Supplementary Note: Stepwise Changes to a Minibinder Against Bacterial Ribosomal Protein bL21

The target was the bacterial large ribosomal subunit protein bL21, which may be represented here by a single domain.

Target sequence: MEAVIATGGKQYRVAPGQVIKVERLGQTKGTAVEFRDVLLVTQDGQVTLEPKALKSAKVTGEVVEEKKGAKVLVVKFKRRKNYRRKRGHRQILTAVRITKIEV

Starting minibinder, 90 residues: HEEEYELSPDFLFKLMISVLIEIIRELRKRGGFSKKDRKKLNKAMRKLRKAKRRDYERVLRAFKRILRRFAKKVKNKRLLKIIEFVIDNV

Modelled complex:
């Protein structure tokens, strides 16, 4: 069983046992976390994306660590061809191990 | 390499069909679903249902073009997130 969740303005395909890196959650290692914004679930070759069918769906995970990831480009409005518009921030990401998917 | 090893073409065709059905349902609810738009989406649906595994990449590219076109007409925020996922990650 797999799911697609939305969190931090991004979407992630997840399965139990998988580790994903999401926007900082501010939770310590070992903390259980829930993702309630489930966009779709796949099971046995079937796709479920109807909102009513996913009303009670959640994805549960456990925080593995928080660490600095790749620099994130802070993008403003379009500029001239001078591309010195990038401003480096080291975004803190939370690594979460997916433990279960409930529908 | 990192994302695509877990999705078969057969599964992705089912995903694309499911998304297309939801777009059609959304546009029907809102009214103003033009005859040209209906024909285009129905043609896309037929192509997806007949698609063969060997055509996967070409079919997916064509489907993403349809998603980009019709995303502008979809107001359902949840459906827009699903469309965005397909465009960006599939």
């Amino acid at each position: 069983m797999e799911a697609v969740i939305a969190t931090g303005g991004k979407q992630y395909r997840v399965a139990p046992g998988q580790v994903i890196k999401v926007e900082r959650l501010g939770q310590t290692k070992g903390t259980a976390v829930e993702f309630r914004d489930v966009l779709l679930v796949t099971q046995d070759g079937q796709v479920t994306l109807e909102p009513k069918a996913l009303k009670s769906a959640k994805v549960t995970g456990e925080v593995v660590e928080e660490k600095k990831g790749a620099k994130v480009l802070v993008v403003k409005f379009k500029r001239r061809k001078n591309y010195r518009r990038k401003r480096g921030h080291r975004q803190i990401l939370t690594a979460v191990r997916i433990t279960k998917i409930e529908v | 390499h990192e994302e695509e090893y877990e999705l078969s073409p057969d599964f992705l065709f089912k995903l694309m069909i499911s998304v297309l059905i939801e777009i059609i349902r959304e546009l029907r609810k809102r009214g103003g679903f033009s005859k040209k738009d209906r024909k285009k989406l129905n043609k896309a649906m037929r192509k997806l249902r007949k698609a063969k595994r060997r055509d996967y990449e070409r079919v997916l590219r064509a489907f993403k073009r349809i998603l980009r076109r019709f995303a502008k007409k979809v107001k359902n925020k949840r459906l827009l997130k699903i469309i965005e996922f397909v465009i960006d990650n599939v």

Every structure and every verdict on binding in this note was computed from modelled interfaces, and none was measured.

The first step combined two swaps, K to R at position 14 and R to Y at position 78, and predicted binding was weaker than for the starting design, which remained the current lead. K14, on the binder's first helix, had hydrogen-bonded to the backbone of target G45. R78, on the fourth helix, had hydrogen-bonded to the backbone of target V38 and L39 and packed against L39 and P51. Neither new side chain could be placed reliably. Tyrosine lacks arginine's charge and its several hydrogen-bonding groups, which may have mattered, but the two swaps were not separated.

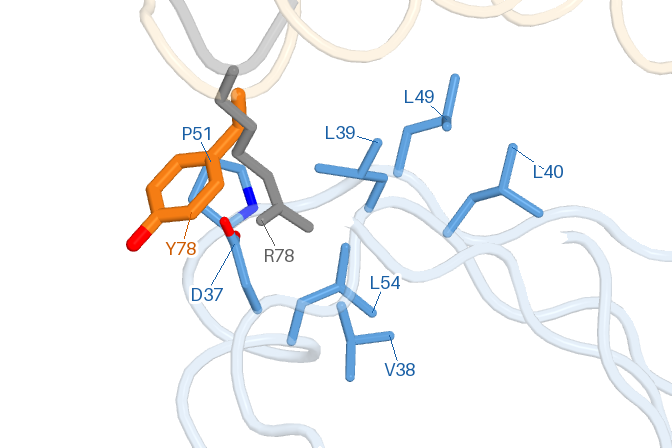
Close-up of R78Y, with the old side chain in gray, the new one in orange and target residues including V38, L39 and P51 in blue. Here and below, any dashes link polar atoms that lie close in one sampled model; only those that persist from model to model count as bonds in the text.

The next step paired V to I at position 19 with L to V at position 60. It was computed to be neither better nor worse than the current lead, and the swaps were not kept. V19, on the first helix, only grazed target L49, while L60, on the third helix, had no lasting contact with the target. Both swaps exchanged one aliphatic side chain for another of similar character, which probably explains the small effect.

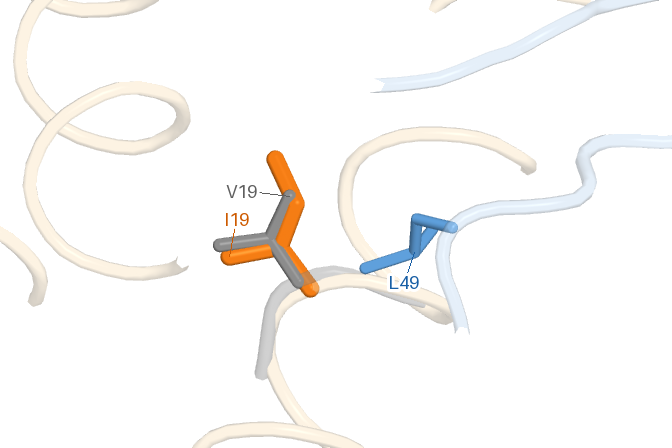
Close-up of V19I beside target L49.

A single swap followed, L to R at position 12 on the first helix. The variant was expected to be a stronger binder and became the current lead. Neither L12 nor R12 held a lasting contact with the target. The one recorded gain was elsewhere, where the backbone of binder Y5 formed a hydrogen bond to target R13. The contacts do not show how a change at position 12 would bring this about.

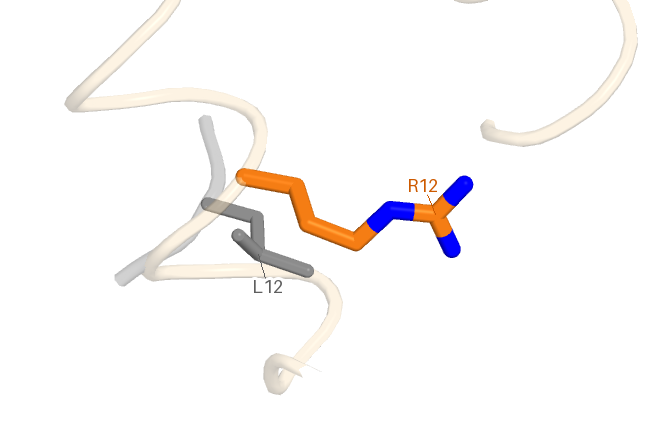
Close-up of L12R, with no target residue close enough to be drawn.

F to L at position 85 was then tried alone, and predicted binding was weaker, so F85 stayed. This fourth-helix residue had packed against target V4, Q11 and R13. No dependable pose was available for L85. Leucine is hydrophobic but has no aromatic ring, and the loss of that flat surface is a likely reason for the decline.

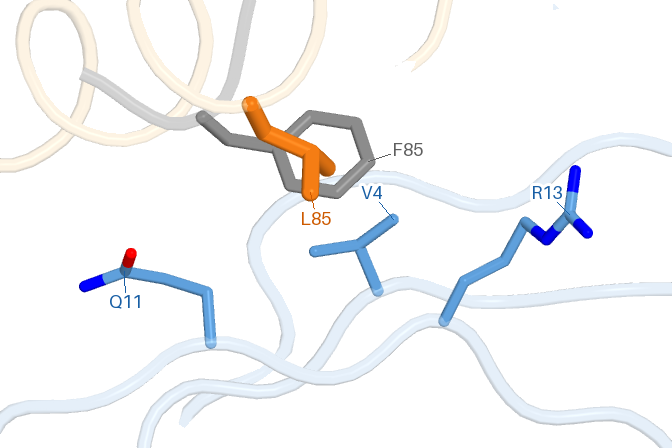
Close-up of F85L near target V4, Q11 and R13.

Two swaps came together in the following step, K to S at position 14 and F to T at position 85. The pair was computed to be strongly unfavorable, and the current lead was unchanged. It removed both the K14 hydrogen bond to the backbone of target G45 and the F85 packing on V4, Q11 and R13, with no trustworthy new contacts in view. Threonine is smaller and more polar than phenylalanine, so lost hydrophobic contact probably contributed, though the share of each swap is unknown.

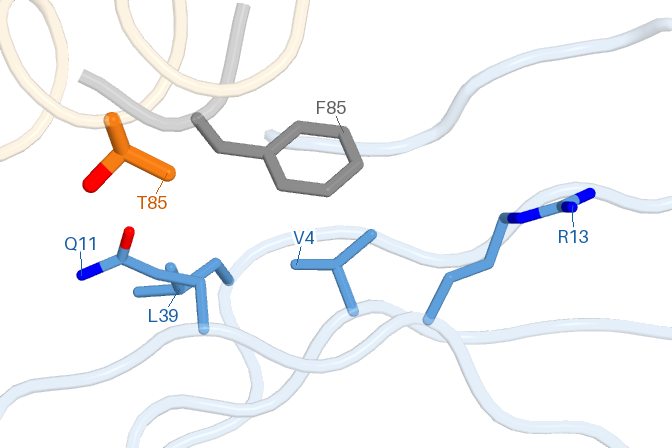
Close-up of F85T, laid onto the earlier design's pose, near target V4, Q11, R13 and L39.

Next came E to W at position 22 with R to I at position 78, and the variant was expected to be a much weaker binder than the current lead, which was retained. E22, on the first helix, had packed against target L49 while sitting near the like-charged E50. R78 had held the backbone of V38 and L39. The model did not settle where W22 or I78 would lie. Isoleucine's side chain cannot form hydrogen bonds, a plausible part of the loss, but W22 was not tested separately.

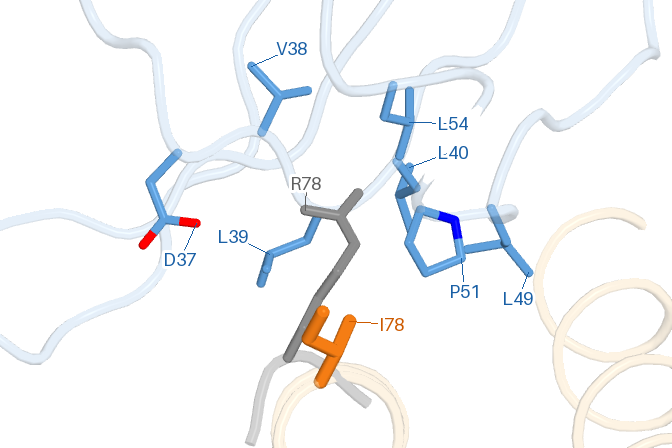
Close-up of R78I near target residues including V38, L39 and P51.

Y to R at position 5 was joined with L to A at position 15. Predicted binding was weaker, and neither swap was carried forward. Y5, in the loop before the first helix, had packed against target R13 as well as hydrogen-bonding to it through its backbone. L15, on the first helix, had lightly touched L40 and V47. The new contacts remained unresolved. Arginine at position 5 would bring a second positive charge toward R13, a possible cause, although the trimmed L15 may also have contributed.

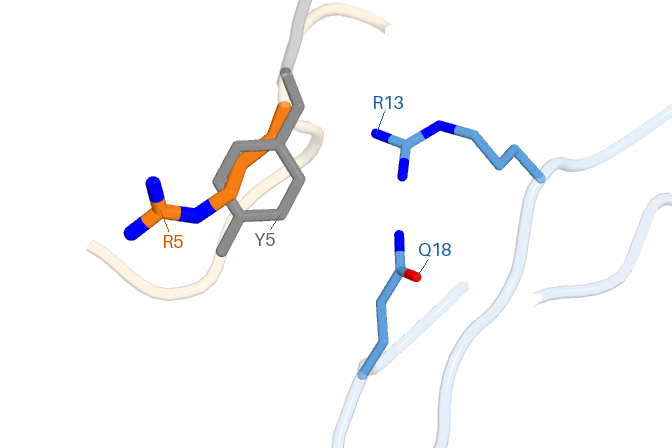
Close-up of Y5R near target R13 and Q18.

The step after that changed E to P at position 4 and F to I at position 85. This variant was computed to be highly unfavorable, leaving the current lead in place. E4, in the same loop, had no lasting target contact, whereas F85 still packed against V4, Q11 and R13. Neither replacement had a pose worth interpreting. Isoleucine keeps the hydrophobic character but loses the aromatic ring, which may account for some of the drop. An effect of the proline cannot be excluded.

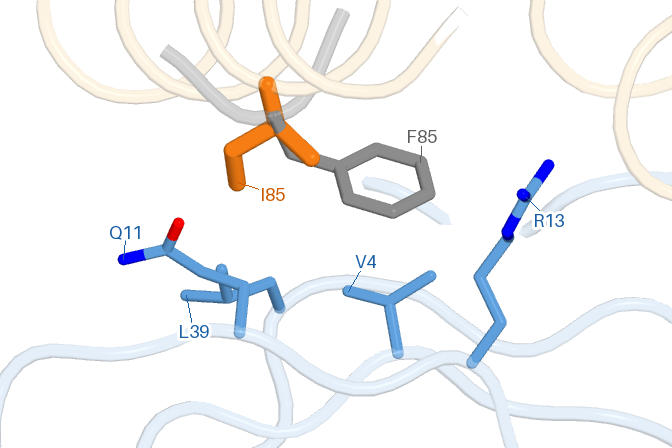
Close-up of F85I near target V4, Q11, R13 and L39.

R to Y at position 25 and R to K at position 78 were tested together, and the result was expected to be a weaker binder, so both arginines stayed. R25, on the first helix, had formed a salt bridge with target E50, and R78 had made its backbone hydrogen bonds to V38 and L39. Contacts for the new residues could not be assigned. Tyrosine cannot replace the positive charge facing E50, which is one likely cost. Whether lysine at position 78 was also harmful was not isolated.

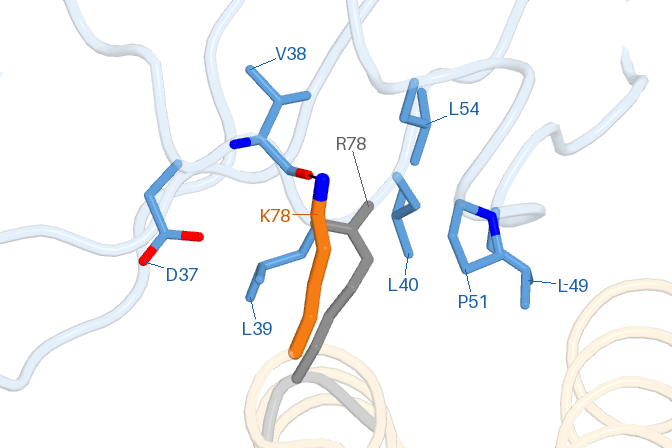
Close-up of R78K near target residues including V38, L39 and P51.

Two aromatic swaps followed, E to Y at position 22 and F to W at position 85. Predicted binding was stronger, and both joined L12R in the current lead. Y22 packed against target L49 and P51, where E22 had reached only L49 and sat near E50. W85 kept the contacts with V4, Q11 and R13 and added L40. Larger aromatic surfaces at both sites, with one negative charge fewer near E50, offer a reasonable explanation, but the gain belongs to the pair. Elsewhere, L15 now packed on V47, while I82 lost L49.

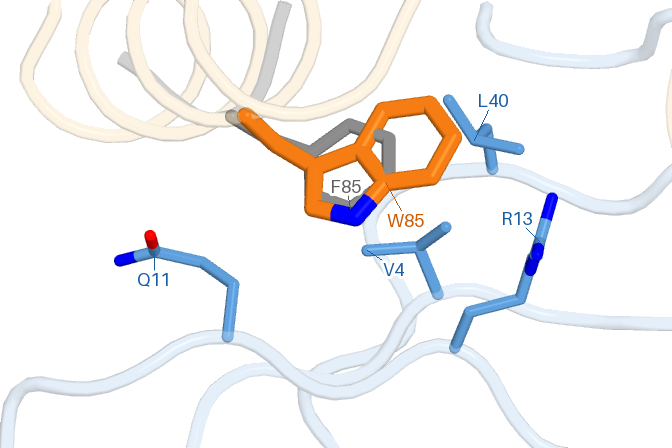
Close-up of F85W near target V4, Q11, R13 and L40.

F to M at position 11 and L to A at position 15 altered two neighboring first-helix contacts. The variant was computed to be markedly unfavorable, and it was set aside. F11 had packed against target T42, G45 and V47, and L15 also against V47. The replacements had no clear modelled placement. Alanine is much smaller than leucine, and methionine has no ring, so reduced hydrophobic contact around V47 is the likely explanation.

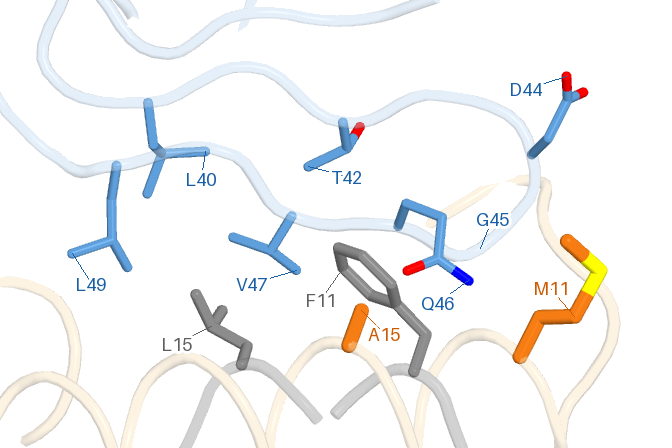
Close-up of F11M and L15A, laid onto the earlier design's pose, near target residues including T42, G45 and V47.

E to R at position 6 was combined with Y to R at position 22, and predicted binding was weaker, so the current lead stood. E6, in the loop, had scarcely met target R13, and R6 made no lasting contact. R22 still packed against L49 and gained a salt bridge with E50, but lost the packing on P51 that Y22 had provided. The new charge pair apparently did not compensate for the lost aromatic surface, with some doubt because position 6 changed too.

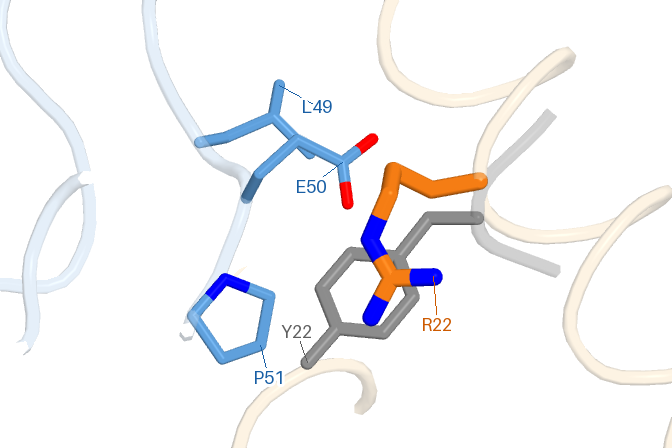
Close-up of Y22R near target L49, E50 and P51.

The next pair was F to Y at position 11 and Y to E at position 22. It was expected to be a weaker binder than the current lead and was not adopted. The whole pose shifted. F11's packing on T42, G45 and V47 gave way to a faint touch of Y11 on D44 and G45, while E22 packed on V47 and L49. R12 gained a salt bridge with target E2 but came near the like-charged R13. The loss of hydrophobic contact at position 11 may have outweighed the new salt bridge.

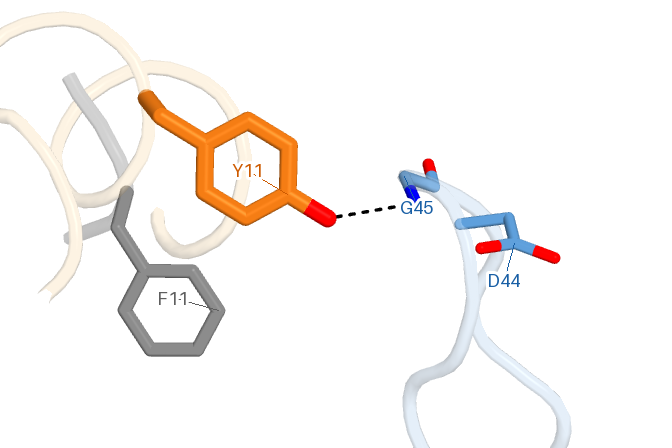
Close-up of F11Y, with the old binder laid onto the new pose, near target D44 and G45.

K to Q at position 81 and V to Q at position 90 were then introduced. The variant was computed to be favorable against the current lead, and both swaps were kept. K81, on the fourth helix, had formed a salt bridge with target D37 and packed on L39. Q81 gave up the salt bridge, kept L39, and added packing on A6 and a hydrogen bond to Q11. Position 90, at the chain's end, touched nothing lastingly before or after. An uncharged polar side chain may suit the surroundings of A6 and Q11 better, although the swaps were not separated. Some contacts were lost elsewhere, including F11 with V47 and Y22 with P51.

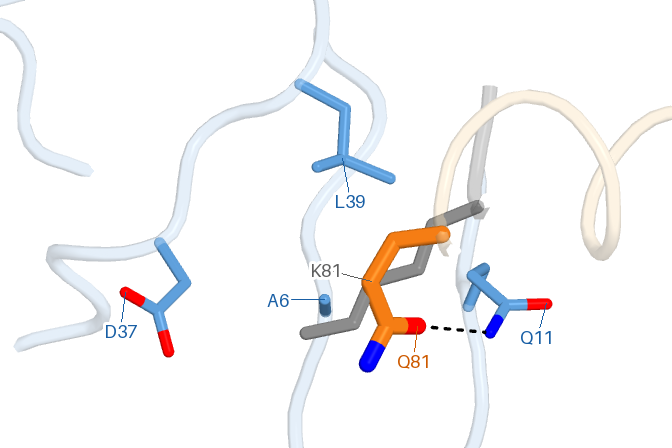
Close-up of K81Q near target A6, Q11, D37 and L39.

Another pair changed E to W at position 3 and I to Y at position 82. Predicted binding was far weaker, and the current lead was unaffected. E3, in the loop, had no lasting target contact, while I82, on the fourth helix, packed on L39. The modelling gave no firm position for either newcomer. Tyrosine is larger than isoleucine and carries a polar hydroxyl, which may fit poorly beside L39, but W3 could share the blame.

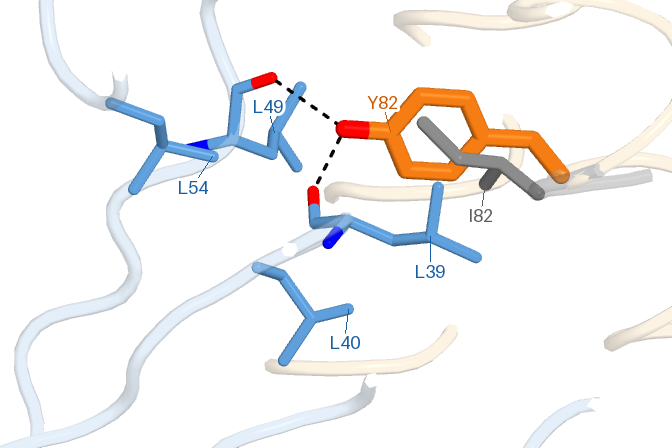
Close-up of I82Y near target L39, L40, L49 and L54.

Y to E at position 22 was next tried alone, and the variant was expected to be a much weaker binder, so Y22 remained. Both residues packed on target L49, but the pose shifted with glutamate. F11 lost T42, L15 lost V47 and Q81 lost A6. Glutamate carries a negative charge into a region containing E50 and lacks tyrosine's ring, which probably disfavored this arrangement.

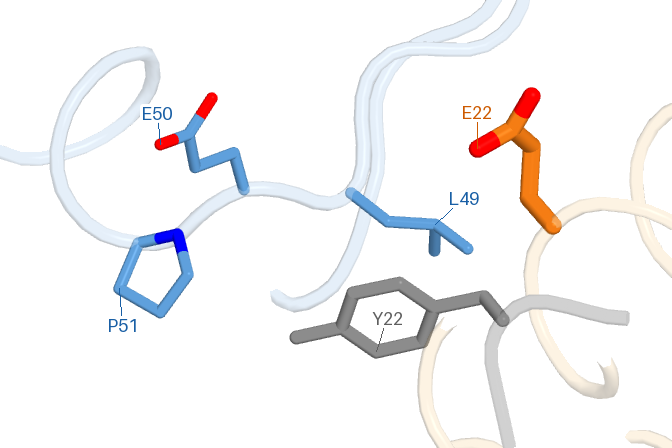
Close-up of Y22E near target L49, E50 and P51.

Y to F at position 5 and E to D at position 84 came next. Together they were computed to be favorable, and both entered the current lead. Y5 had hydrogen-bonded to target E2 and packed on E2, A15 and Q18. F5 gave up that hydrogen bond but packed on E2, R13, V14, A15 and Q18. Position 84, on the fourth helix, only brushed Q11 before and after. The broader packing of the less polar F5 is a plausible source of the gain, and F11 also recovered its contact with V47.

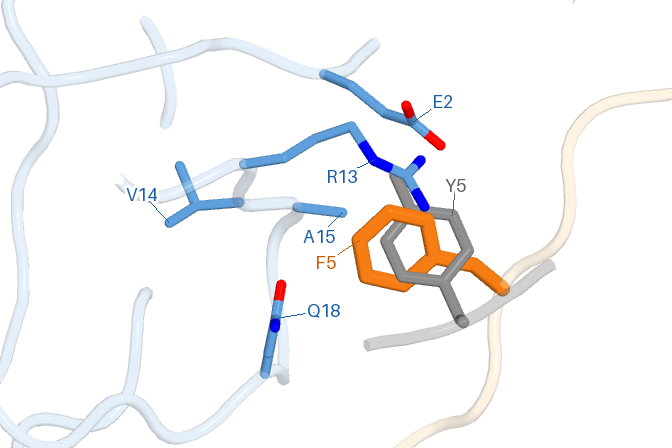
Close-up of Y5F near target E2, R13, V14, A15 and Q18.

One more single swap, Q to W at position 81, was made, and predicted binding was far weaker, so Q81 was retained. W81 still packed on A6 and L39 and added D37, yet F11 lost V47. The larger side chain touched more of the target locally, so its bulk may have disturbed the fit elsewhere.

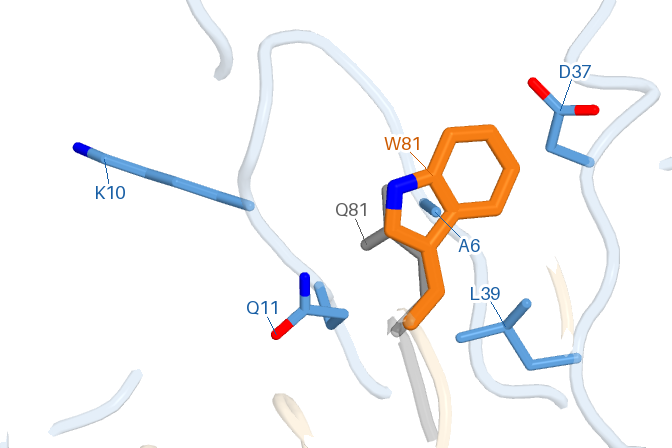
Close-up of Q81W near target A6, K10, Q11, D37 and L39.

The overall best was therefore the current lead carrying Y5F, L12R, E22Y, K81Q, E84D, F85W and V90Q, which was predicted to bind far more strongly than the starting design.

Final minibinder: HEEEFELSPDFRFKLMISVLIYIIRELRKRGGFSKKDRKKLNKAMRKLRKAKRRDYERVLRAFKRILRRFAKKVKNKRLLQIIDWVIDNQ

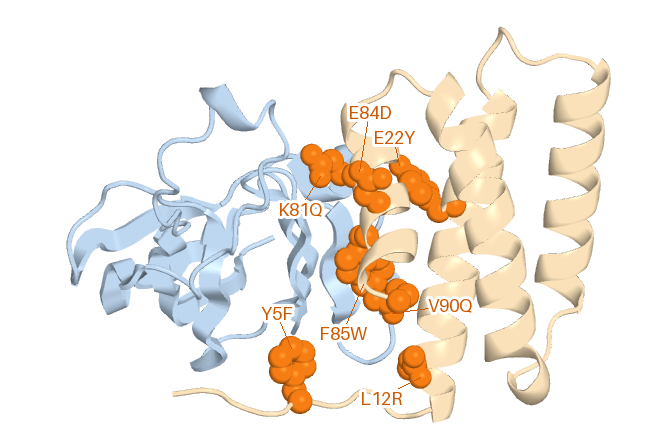
The whole final complex, with the target in pale blue, the binder in pale orange and the side chains that differ from the start as orange spheres.

Taken together, the predictions favor a binder that covers this target's hydrophobic strand residues with well-fitted aromatic and aliphatic side chains. On the first helix, F11 and L15 meet the area around T42 and V47, and the variants that changed them fared worse, though always in pairs. Position 22, against L49, favors tyrosine. Glutamate was clearly worse when tested alone, and arginine lost in a pair despite its salt bridge with E50. Position 85, facing V4, Q11 and L40, favors a large aromatic residue. Leucine lost on its own, isoleucine and threonine lost in pairs, and tryptophan was part of a winning pair. In the loop, phenylalanine at position 5 suits the stretch from R13 to A15, together with E2 and Q18, whereas arginine there was part of a losing pair. Polar contacts also matter. R78 reaches the target backbone at L39 and L49, and tyrosine, isoleucine and lysine all accompanied losses there. K14 similarly reaches the backbone of G45. Glutamine at position 81 appears to suit A6 and L39, while tryptophan was clearly unfavorable. The predictions advise against trimming the hydrophobic contacts, adding negative charge near E50, or judging a swap by its local contacts alone, since L12R helped without touching the target and W81 hurt despite touching more of it.